Biochemist: The target is an EfeO-type cupredoxin-like domain-containing protein: MVKRALAIAGLALSLTMTQALLAASAWAETPTFTLTFKEDGTFEPQRLEVPAGRFKINLINESKVPVEFESLPLRKEKVLGPGLSSFLVFKISKPGEYPFFDDFHQSVKGTLVVKPAQ

The starting binder is a nanobody: QVQLQESGGGLEQPGGSLRLSCATSGVIFNLKRGGWYRQAPGKQRELVATFSSDGTPFYADFVEGRFTISRDNAKNTVYLQMNGLRPEDTAVYYCHAKFIDLPGLRPLHYWGQGTQVTVSS

Predicted complex (target, then binder):
């Protein structure tokens, strides 16, 4: 009786702990990506792949001038001063390709590639 | 049509000050950014200072706190206060305005003709 009771209690505790950890992990982990604006006026990556849903893009300005993430179809923009970092949070349900650019360096184009959610 | 006219340039000594003005005229709507660029002989045009759409100012690193951008919305005028002038600030300064063409969903950029700033060496 004791061995089976301990096994049942251990399994229930393990399932509870596993479910709590999975839930906490899901709540704590927004998919996060990085876009870096370089000193030469370009940014990397030019094609940024992200999942549909809620995600975060960290923005890093390694240059000595203001830079901008701007996407007209997404109605998103953020200007960063020289050497600063910031971020944007997105909620995009429709997969597709969404253009973006740095309006201070307009010859370089980027694409946010939103993949179907898993 | 949007027209931008700069004024306030001139000759100054190192350490001196100038205040540039940019008057805007024409149909003004959906102004996204307004600011200043400069171009020295043989160099590419470079950003000096700009307002973002929420009114937050941004400066190029070389400004080093010496310049202040401001605007008067009632007069449709943008200003650049230039203090601590250096010989390397010698350039033509251009006013810039950015709008969004909402039907076409594209940015529109307008430029003034420029005002010369010369700082003696």
């Amino acid at each position: 009786m004791v061995k089976r009771a301990l096994a049942i209690a251990g399994l229930a505790l393990s399932l509870t702990m596993t479910q709590a950890l999975l839930a906490a992990s899901a709540w704590a982990e927004t998919p996060t990506f990085t876009l870096t604006f370089k000193e030469d006026g370009t940014f990397e990556p030019q094609r940024l792949e992200v999942p549909a849903g809620r995600f975060k893009i960290n923005l890093i300005n390694e240059s000595k001038v203001p830079v901008e993430f701007e996407s007209l179809p997404l109605r998103k923009e953020k200007v960063l001063g020289p050497g600063l970092s910031s971020f944007l949070v997105f909620k995009i349900s429709k997969p597709g390709e969404y253009p973006f650019f740095d309006d201070f360096h307009q010859s370089v184009k980027g694409t946010l590639v939103v993949k179907p959610a898993q | 049509q949007v027209q931008l006219q700069e004024s306030g340039g001139g000759l100054e000594q190192p350490g001196g000050s100038l205040r540039l003005s940019c008057a805007t005229s024409g149909v003004i709507f959906n102004l996204k950014r307004g600011g200043w660029y400069r171009q020295a002989p043989g160099k590419q045009r470079e950003l000096v200072a700009t307002f973002s759409s929420d009114g937050t100012p941004f400066y190029a690193d070389f400004v080093e706190g010496r310049f202040t951008i401001s605007r008067d919305n009632a007069k449709n005028t943008v200003y650049l206060q230039m203090n601590g002038l250096r010989p390397e600030d010698t350039a033509v300064y251009y006013c810039h305005a950015k709008f969004i063409d909402l039907p076409g969903l594209r940015p529109l950029h307008y430029w003034g003709q420029g005002t010369q700033v010369t700082v003696s060496s």

Where do they meet, numbering each chain sequentially?

Structural biologist: At a site where the target's acidic Glu68, Glu70, Glu77 and Asp103 lie among nonpolar residues. The binder's Lys32, Arg33 and Lys98 form salt bridges with those acids. Its CDR2 loop lies against target Pro66, Val79 and Phe104, while CDR3 reaches Phe101 and Gln106. Every structure and outcome here is a model's prediction, not a laboratory measurement.

Biochemist: How does tyrosine in place of the binder's Leu102 change binding?

Structural biologist: It boosts predicted binding. The leucine, in CDR3, has no lasting partner, whereas tyrosine rests against target Arg75, plausibly because an aromatic ring suits arginine's flat, charged end. Binder Ile100 also gains contact with target Leu72. This becomes the parent sequence, the best so far, on which new designs are built and against which they are judged.

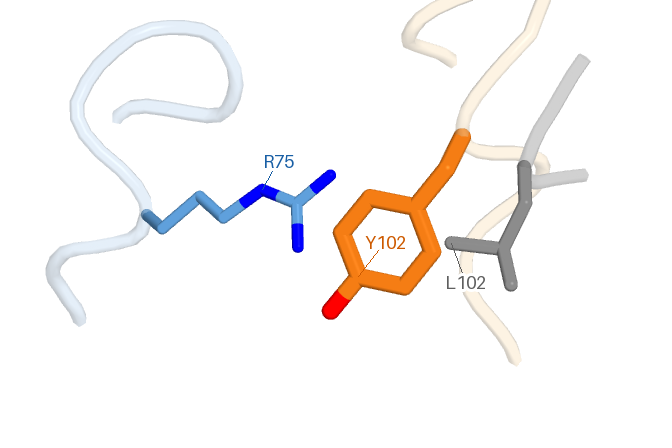
Tyrosine in place of Leu102 near target Arg75, with the old side chain gray, the new one orange and the target blue. The close-ups each come from a single predicted structure, whose polar contacts are dashed; the discussion ignores those that don't recur across predictions.

Biochemist: What do tryptophan in place of Arg33, histidine in place of Tyr59 and phenylalanine in place of Tyr102 do to affinity?

Structural biologist: They lower predicted affinity sharply. In the parent sequence, Arg33 pairs with target Asp103 and touches Phe104, Tyr59 grazes target Pro66 and Pro82, and Tyr102 meets target Arg75. The new design cannot be placed reliably. Losing the salt bridge is a plausible cause, but the swaps cannot be separated.

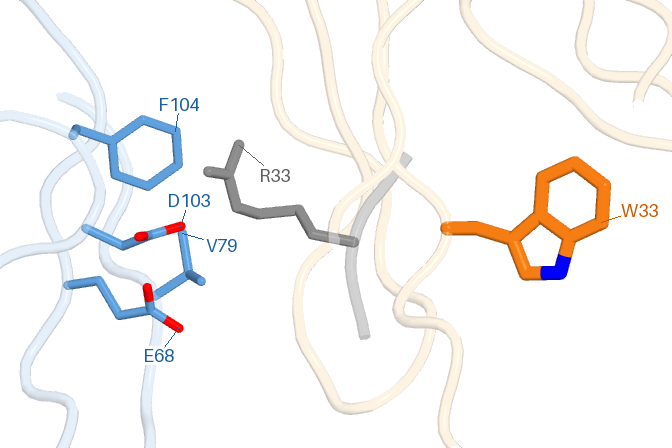
Tryptophan in place of Arg33, overlaid on the earlier pose beside target Glu68, Val79, Asp103 and Phe104.

Biochemist: With leucine in place of both Ser52 and Phe58, does the nanobody bind more tightly?

Structural biologist: Yes, it is predicted to. In CDR2, Leu52 reaches target Val79, where serine had no steady contact. Leu58 keeps target Pro66 but gives up phenylalanine's contacts with Val79, Leu80 and Gly81. The two leucines seem to share this nonpolar patch, though neither earns the credit alone. Both join the parent sequence.

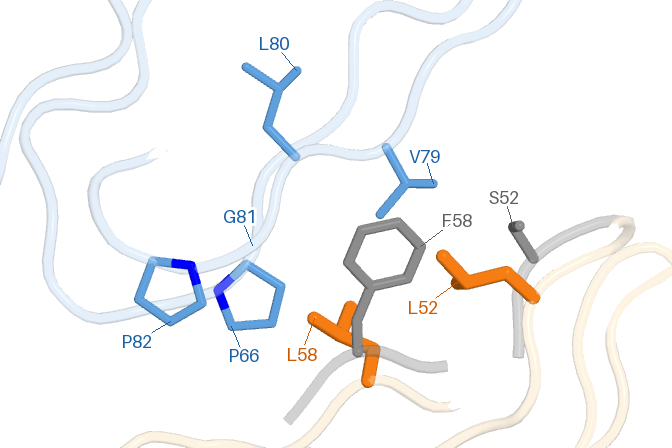
Leucine in place of Ser52 and Phe58, with target Pro66, Val79, Leu80, Gly81 and Pro82.

Biochemist: Is the design with asparagine in place of His109 a stronger binder?

Structural biologist: No, it is modelled as much weaker. His109 in CDR3 hydrogen-bonds to target Asp103 and Gln106. Asparagine only brushes Gln106, and binder Pro107 loses target Phe101. Although polar, asparagine is probably too short to make the same bonds.

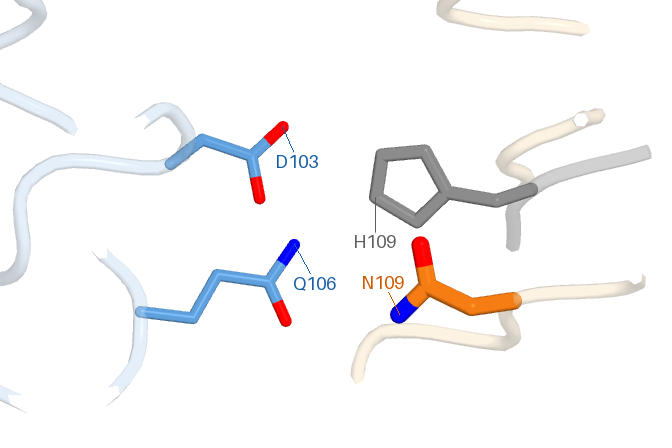
Asparagine in place of His109, with target Asp103 and Gln106.

Biochemist: How does glycine in place of Leu105 affect binding?

Structural biologist: It severely erodes predicted binding. Leu105 in CDR3 lies against target Leu72, and with glycine no dependable pose emerges. Removing the side chain takes away a hydrophobic contact and may also loosen the loop.

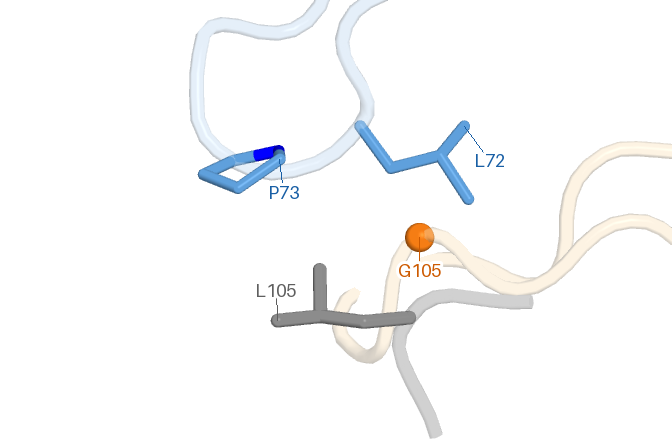
Glycine in place of Leu105, overlaid on the earlier pose beside target Leu72 and Pro73.

Biochemist: What does leucine in place of Tyr102 do to affinity?

Structural biologist: It lowers expected affinity greatly. The restored leucine fails to hold target Arg75, and binder Ile100 loses target Leu72. Both contacts arrived with tyrosine, suggesting that the ring also helps position its stretch of CDR3.

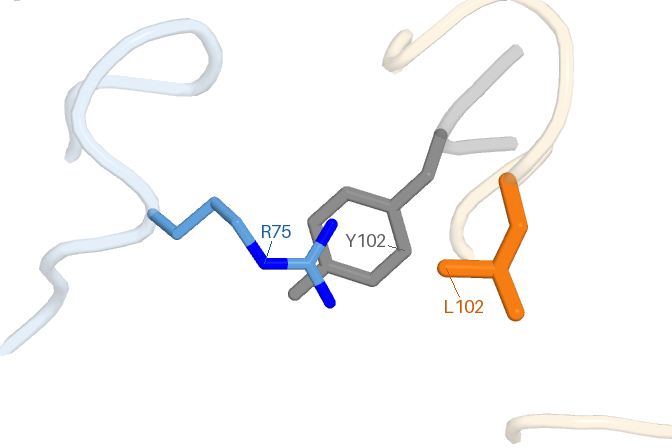
Leucine in place of Tyr102, with target Arg75.

Biochemist: Does binding tighten with phenylalanine in place of Leu58, tryptophan in place of Ile100 and arginine in place of His109?

Structural biologist: No, computed binding is far weaker. Phe58 adds target Val65 and Pro82 to Pro66, and Arg109 replaces histidine's hydrogen bonds with salt bridges to target Glu70 and Asp103. But the pose shifts: Trp100 gives up target Leu72, while binder Leu52 and Tyr102 lose their partners. The new salt bridges apparently cannot repay that lost packing.

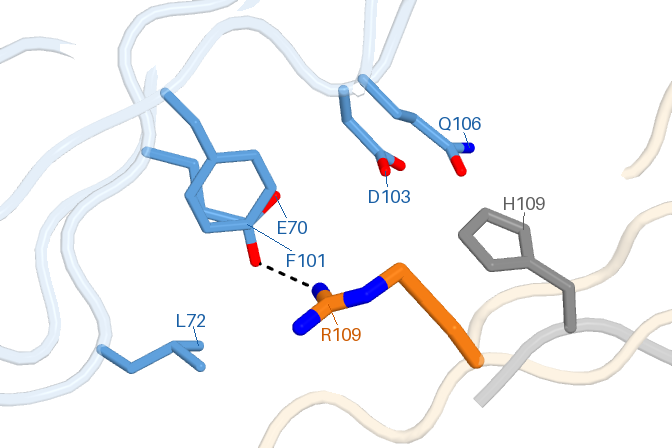
Arginine in place of His109, with target Glu70, Leu72, Phe101, Asp103 and Gln106.

Biochemist: Does arginine in place of Lys32 make a stronger binder?

Structural biologist: Yes, stronger in the prediction. In the current parent sequence, this CDR1 lysine only skims target Glu77, whereas arginine forms a salt bridge with it. The charge is unchanged, so arginine's longer reach and broader tip probably explain the gain. Arg32 is kept.

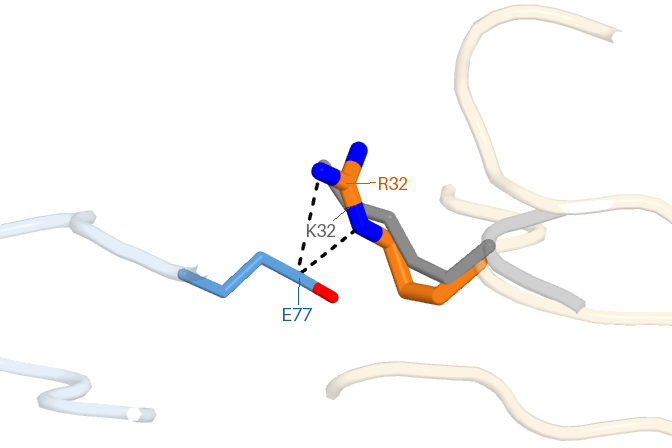
Arginine in place of Lys32, with target Glu77.

Biochemist: How does binding change with arginine in place of Leu105?

Structural biologist: Predicted binding falls steeply. Binder Arg105 and Gly104 make backbone hydrogen bonds to target Arg75, but positions 105 and 100 both lose target Leu72, and binder Tyr102 leaves Arg75. Those polar bonds look like a poor substitute for covering a hydrophobic side chain.

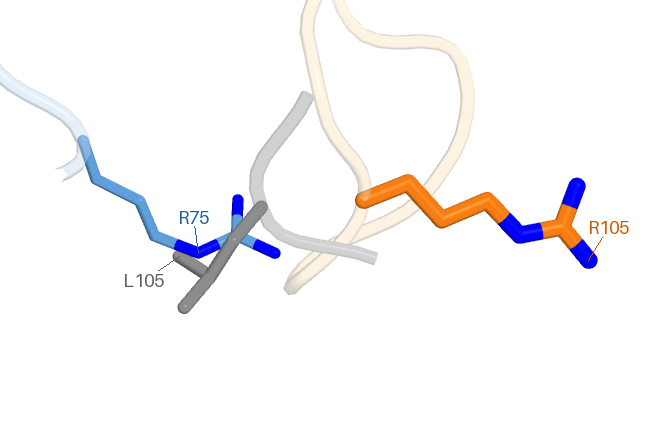
Arginine in place of Leu105 near target Arg75, with the old binder overlaid on the new pose.

Biochemist: What happens to affinity with phenylalanine in place of Leu52, valine in place of Ile100 and proline in place of Arg106?

Structural biologist: Modelled affinity drops a long way. The binder sits differently, with position 52 moving from target Val79 to Phe101, and position 100 from target Leu72 to Phe104. Pro106 lacks even arginine's light touch on target Leu72. These contacts don't show which swap drives the move.

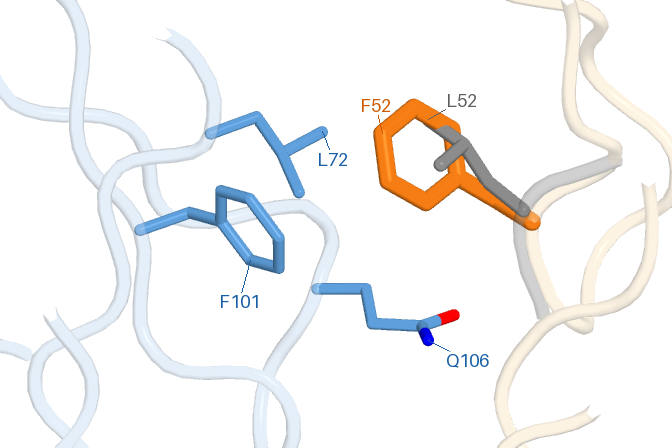
Phenylalanine in place of Leu52 near target Leu72, Phe101 and Gln106, with the old binder overlaid on the new pose.

Biochemist: Does histidine in place of Arg32 give tighter binding?

Structural biologist: No, binding is predicted to be much weaker. The salt bridge to target Glu77 goes, and in a different pose histidine hydrogen-bonds to target Asp103 and leans on Phe104. Shorter and mostly uncharged, it presumably cannot anchor CDR1 at Glu77.

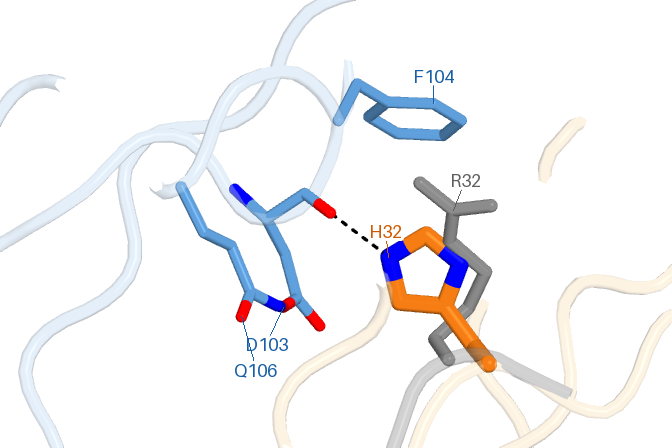
Histidine in place of Arg32 near target Asp103, Phe104 and Gln106, with the old binder overlaid on the new pose.

Biochemist: Is the binder stronger with glutamate in place of Lys98, phenylalanine in place of Tyr102 and valine in place of Leu105?

Structural biologist: No, far weaker as modelled. Lys98 in CDR3 bridges target Glu68, Glu70 and Asp103, whereas glutamate puts a negative charge beside Asp103. The pose shifts, Phe102 has no hold on target Arg75, and Val105 scarcely reaches target Leu72. Repulsion is a likely contributor, though all three swaps may matter.

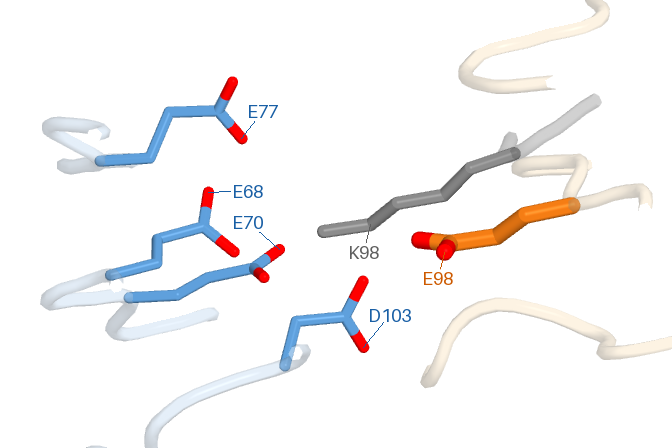
Glutamate in place of Lys98, with target Glu68, Glu70, Glu77 and Asp103.

Biochemist: And how does arginine in place of Lys98 change binding?

Structural biologist: It erodes predicted binding heavily. Arginine keeps lysine's acidic partners and adds target Glu77, so the salt bridges alone don't explain the loss. The binder does adopt a different pose, perhaps because the bulkier tip cannot fit where lysine's compact amino group sits.

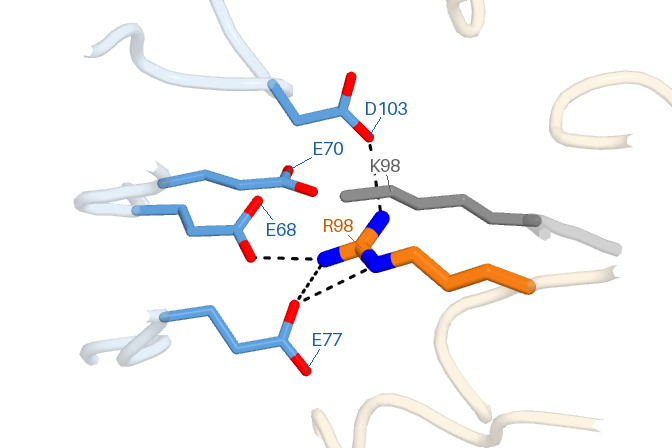
Arginine in place of Lys98, with target Glu68, Glu70, Glu77 and Asp103.

Biochemist: What does threonine in place of Leu105 do to affinity?

Structural biologist: It lowers computed affinity sharply. Threonine makes only glancing contact with target Leu72, where leucine sits snugly. Together with the other swaps here, this suggests that the position needs both reach and a nonpolar end.

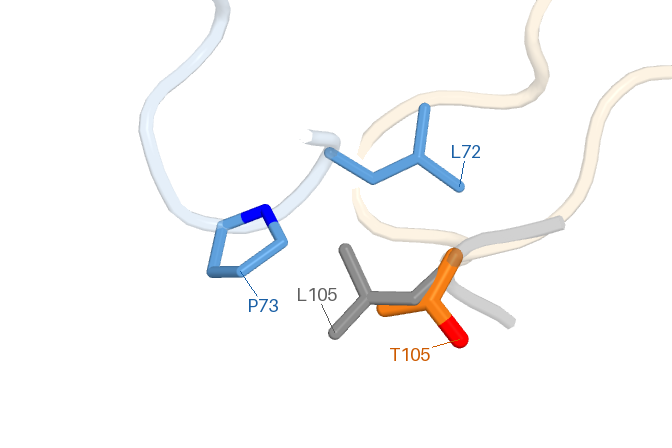
Threonine in place of Leu105, with target Leu72 and Pro73.

Biochemist: With glutamine in place of Gly34, valine in place of Ile100 and leucine in place of Arg106, does it bind more tightly?

Structural biologist: Yes, tighter binding is predicted. The swapped residues' own contacts don't explain it: position 34 in CDR1 still has no steady partner, Val100 keeps target Leu72, and Leu106 grazes it as arginine did. Elsewhere, binder Ser53 gains a hydrogen bond to target Glu77, and binder Leu105 extends to target Pro73, so the loops may settle differently. All three swaps enter the parent sequence, with no single one credited.

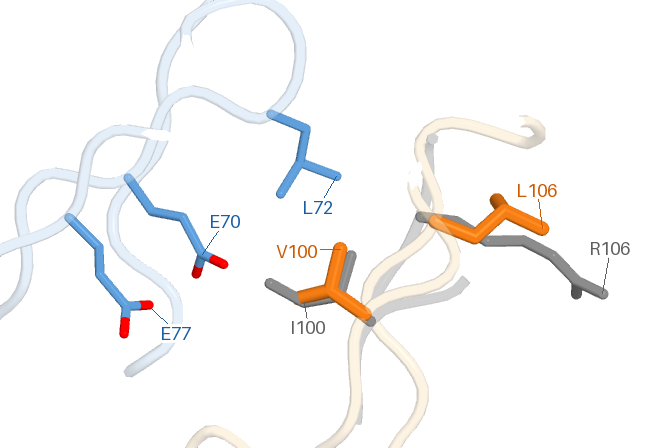
Valine in place of Ile100 and leucine in place of Arg106, with target Glu70, Leu72 and Glu77.

Biochemist: Is a design with isoleucine in place of Val100, leucine in place of Tyr102 and glycine in place of Leu105 stronger?

Structural biologist: No, it is expected to bind far more weakly. These positions lose their packing against target Leu72, Pro73 and Arg75. Binder Gly104 and Gly105 make backbone hydrogen bonds to Arg75, which again seem unable to compensate.

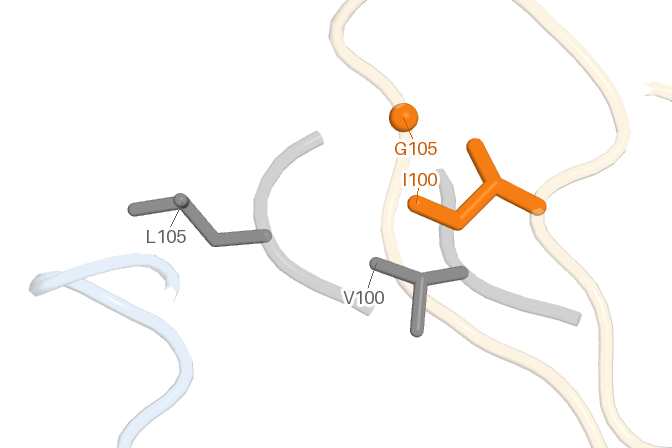
Glycine in place of Leu105 and isoleucine in place of Val100, with the old binder overlaid on the new pose.

Biochemist: How does phenylalanine in place of Leu52 change binding on its own?

Structural biologist: It greatly weakens predicted binding. The pose changes, and the ring meets target Phe101 and Gln106 instead of Val79. So this swap alone can displace the binder, probably because the ring is too bulky for the space leucine fills.

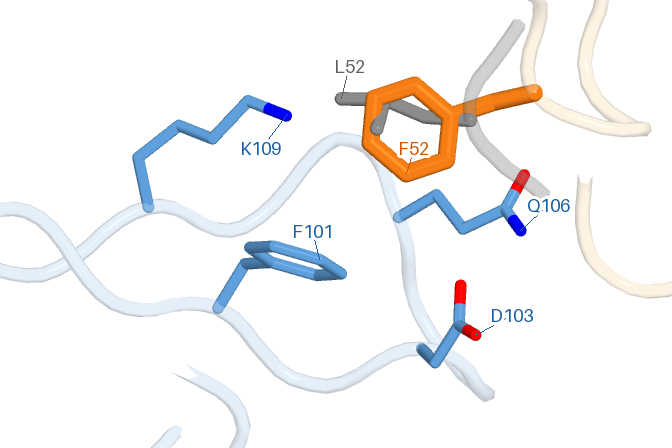
Phenylalanine in place of Leu52 near target Phe101, Asp103, Gln106 and Lys109, with the old binder overlaid on the new pose.

Biochemist: What does leucine in place of Tyr102 do to affinity in this parent sequence?

Structural biologist: It lowers predicted affinity, though less drastically than before. Leucine just brushes target Arg75, where tyrosine lies against it. The flat ring again appears the better partner.

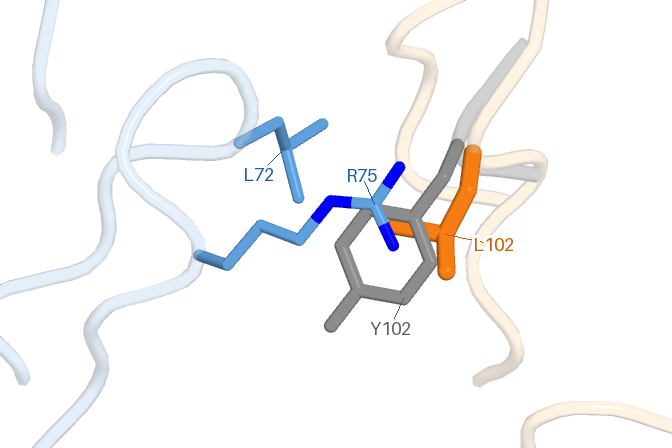
Leucine in place of Tyr102, with target Leu72 and Arg75.

Biochemist: Does isoleucine in place of Asn30 tighten binding?

Structural biologist: No, predicted binding is essentially unchanged. Neither residue at this CDR1 position steadily touches the target, which probably explains the tolerance. Binder His109 adds packing against target Gln106 without evident benefit, and the parent sequence keeps Asn30.

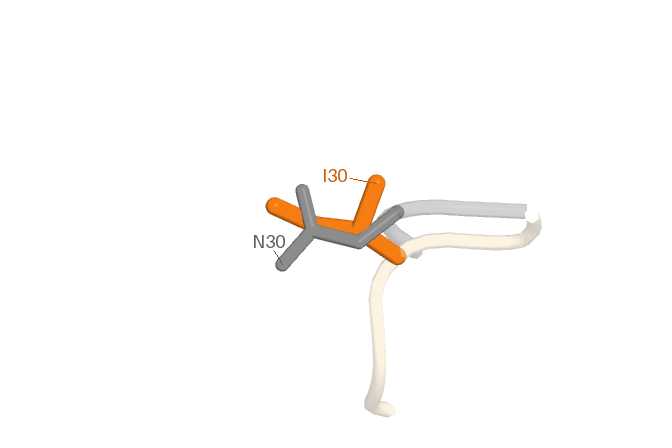
Isoleucine in place of the binder's Asn30.

Biochemist: Which design is best overall?

Structural biologist: The one carrying Arg32, Gln34, Leu52, Leu58, Val100, Tyr102 and Leu106. It is predicted to bind far better than the starting nanobody, with a confidently modelled interface: QVQLQESGGGLEQPGGSLRLSCATSGVIFNLRRQGWYRQAPGKQRELVATFLSDGTPLYADFVEGRFTISRDNAKNTVYLQMNGLRPEDTAVYYCHAKFVDYPGLLPLHYWGQGTQVTVSS

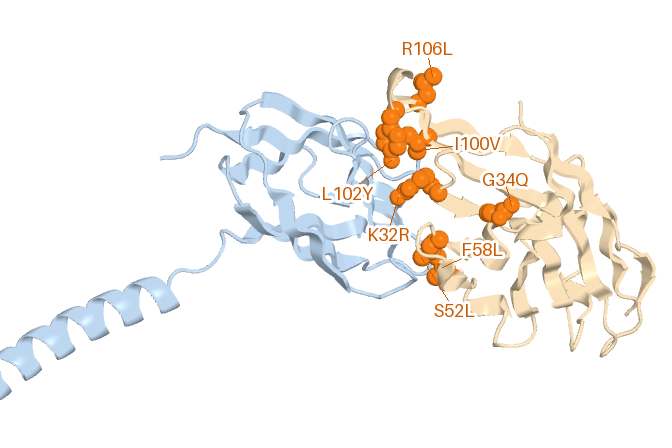
The whole final complex, with the target pale blue, the binder pale orange and side chains that differ from the start as orange spheres.

Biochemist: So what does this target want from a binder?

Structural biologist: The predictions favor positive charges of the proper shape facing its acids: binder Lys98 at Glu68, Glu70 and Asp103, binder Arg32 at Glu77, and probably binder Arg33 at Asp103. Beside them, they favor histidine at 109, hydrogen-bonding to target Asp103 and Gln106.

Around that core they favor moderately sized nonpolar side chains, with Leu105 and Val100 covering target Leu72, Leu52 on target Val79 and Leu58 on target Pro66, plus the ring of Tyr102 against target Arg75.

They disfavor arginine or, probably, an acid at binder position 98, histidine at 32, phenylalanine at 52, leucine at 102, asparagine at 109, and short or polar replacements at 105. In these predictions, new contacts that come with a displaced binder do not make up for those lost.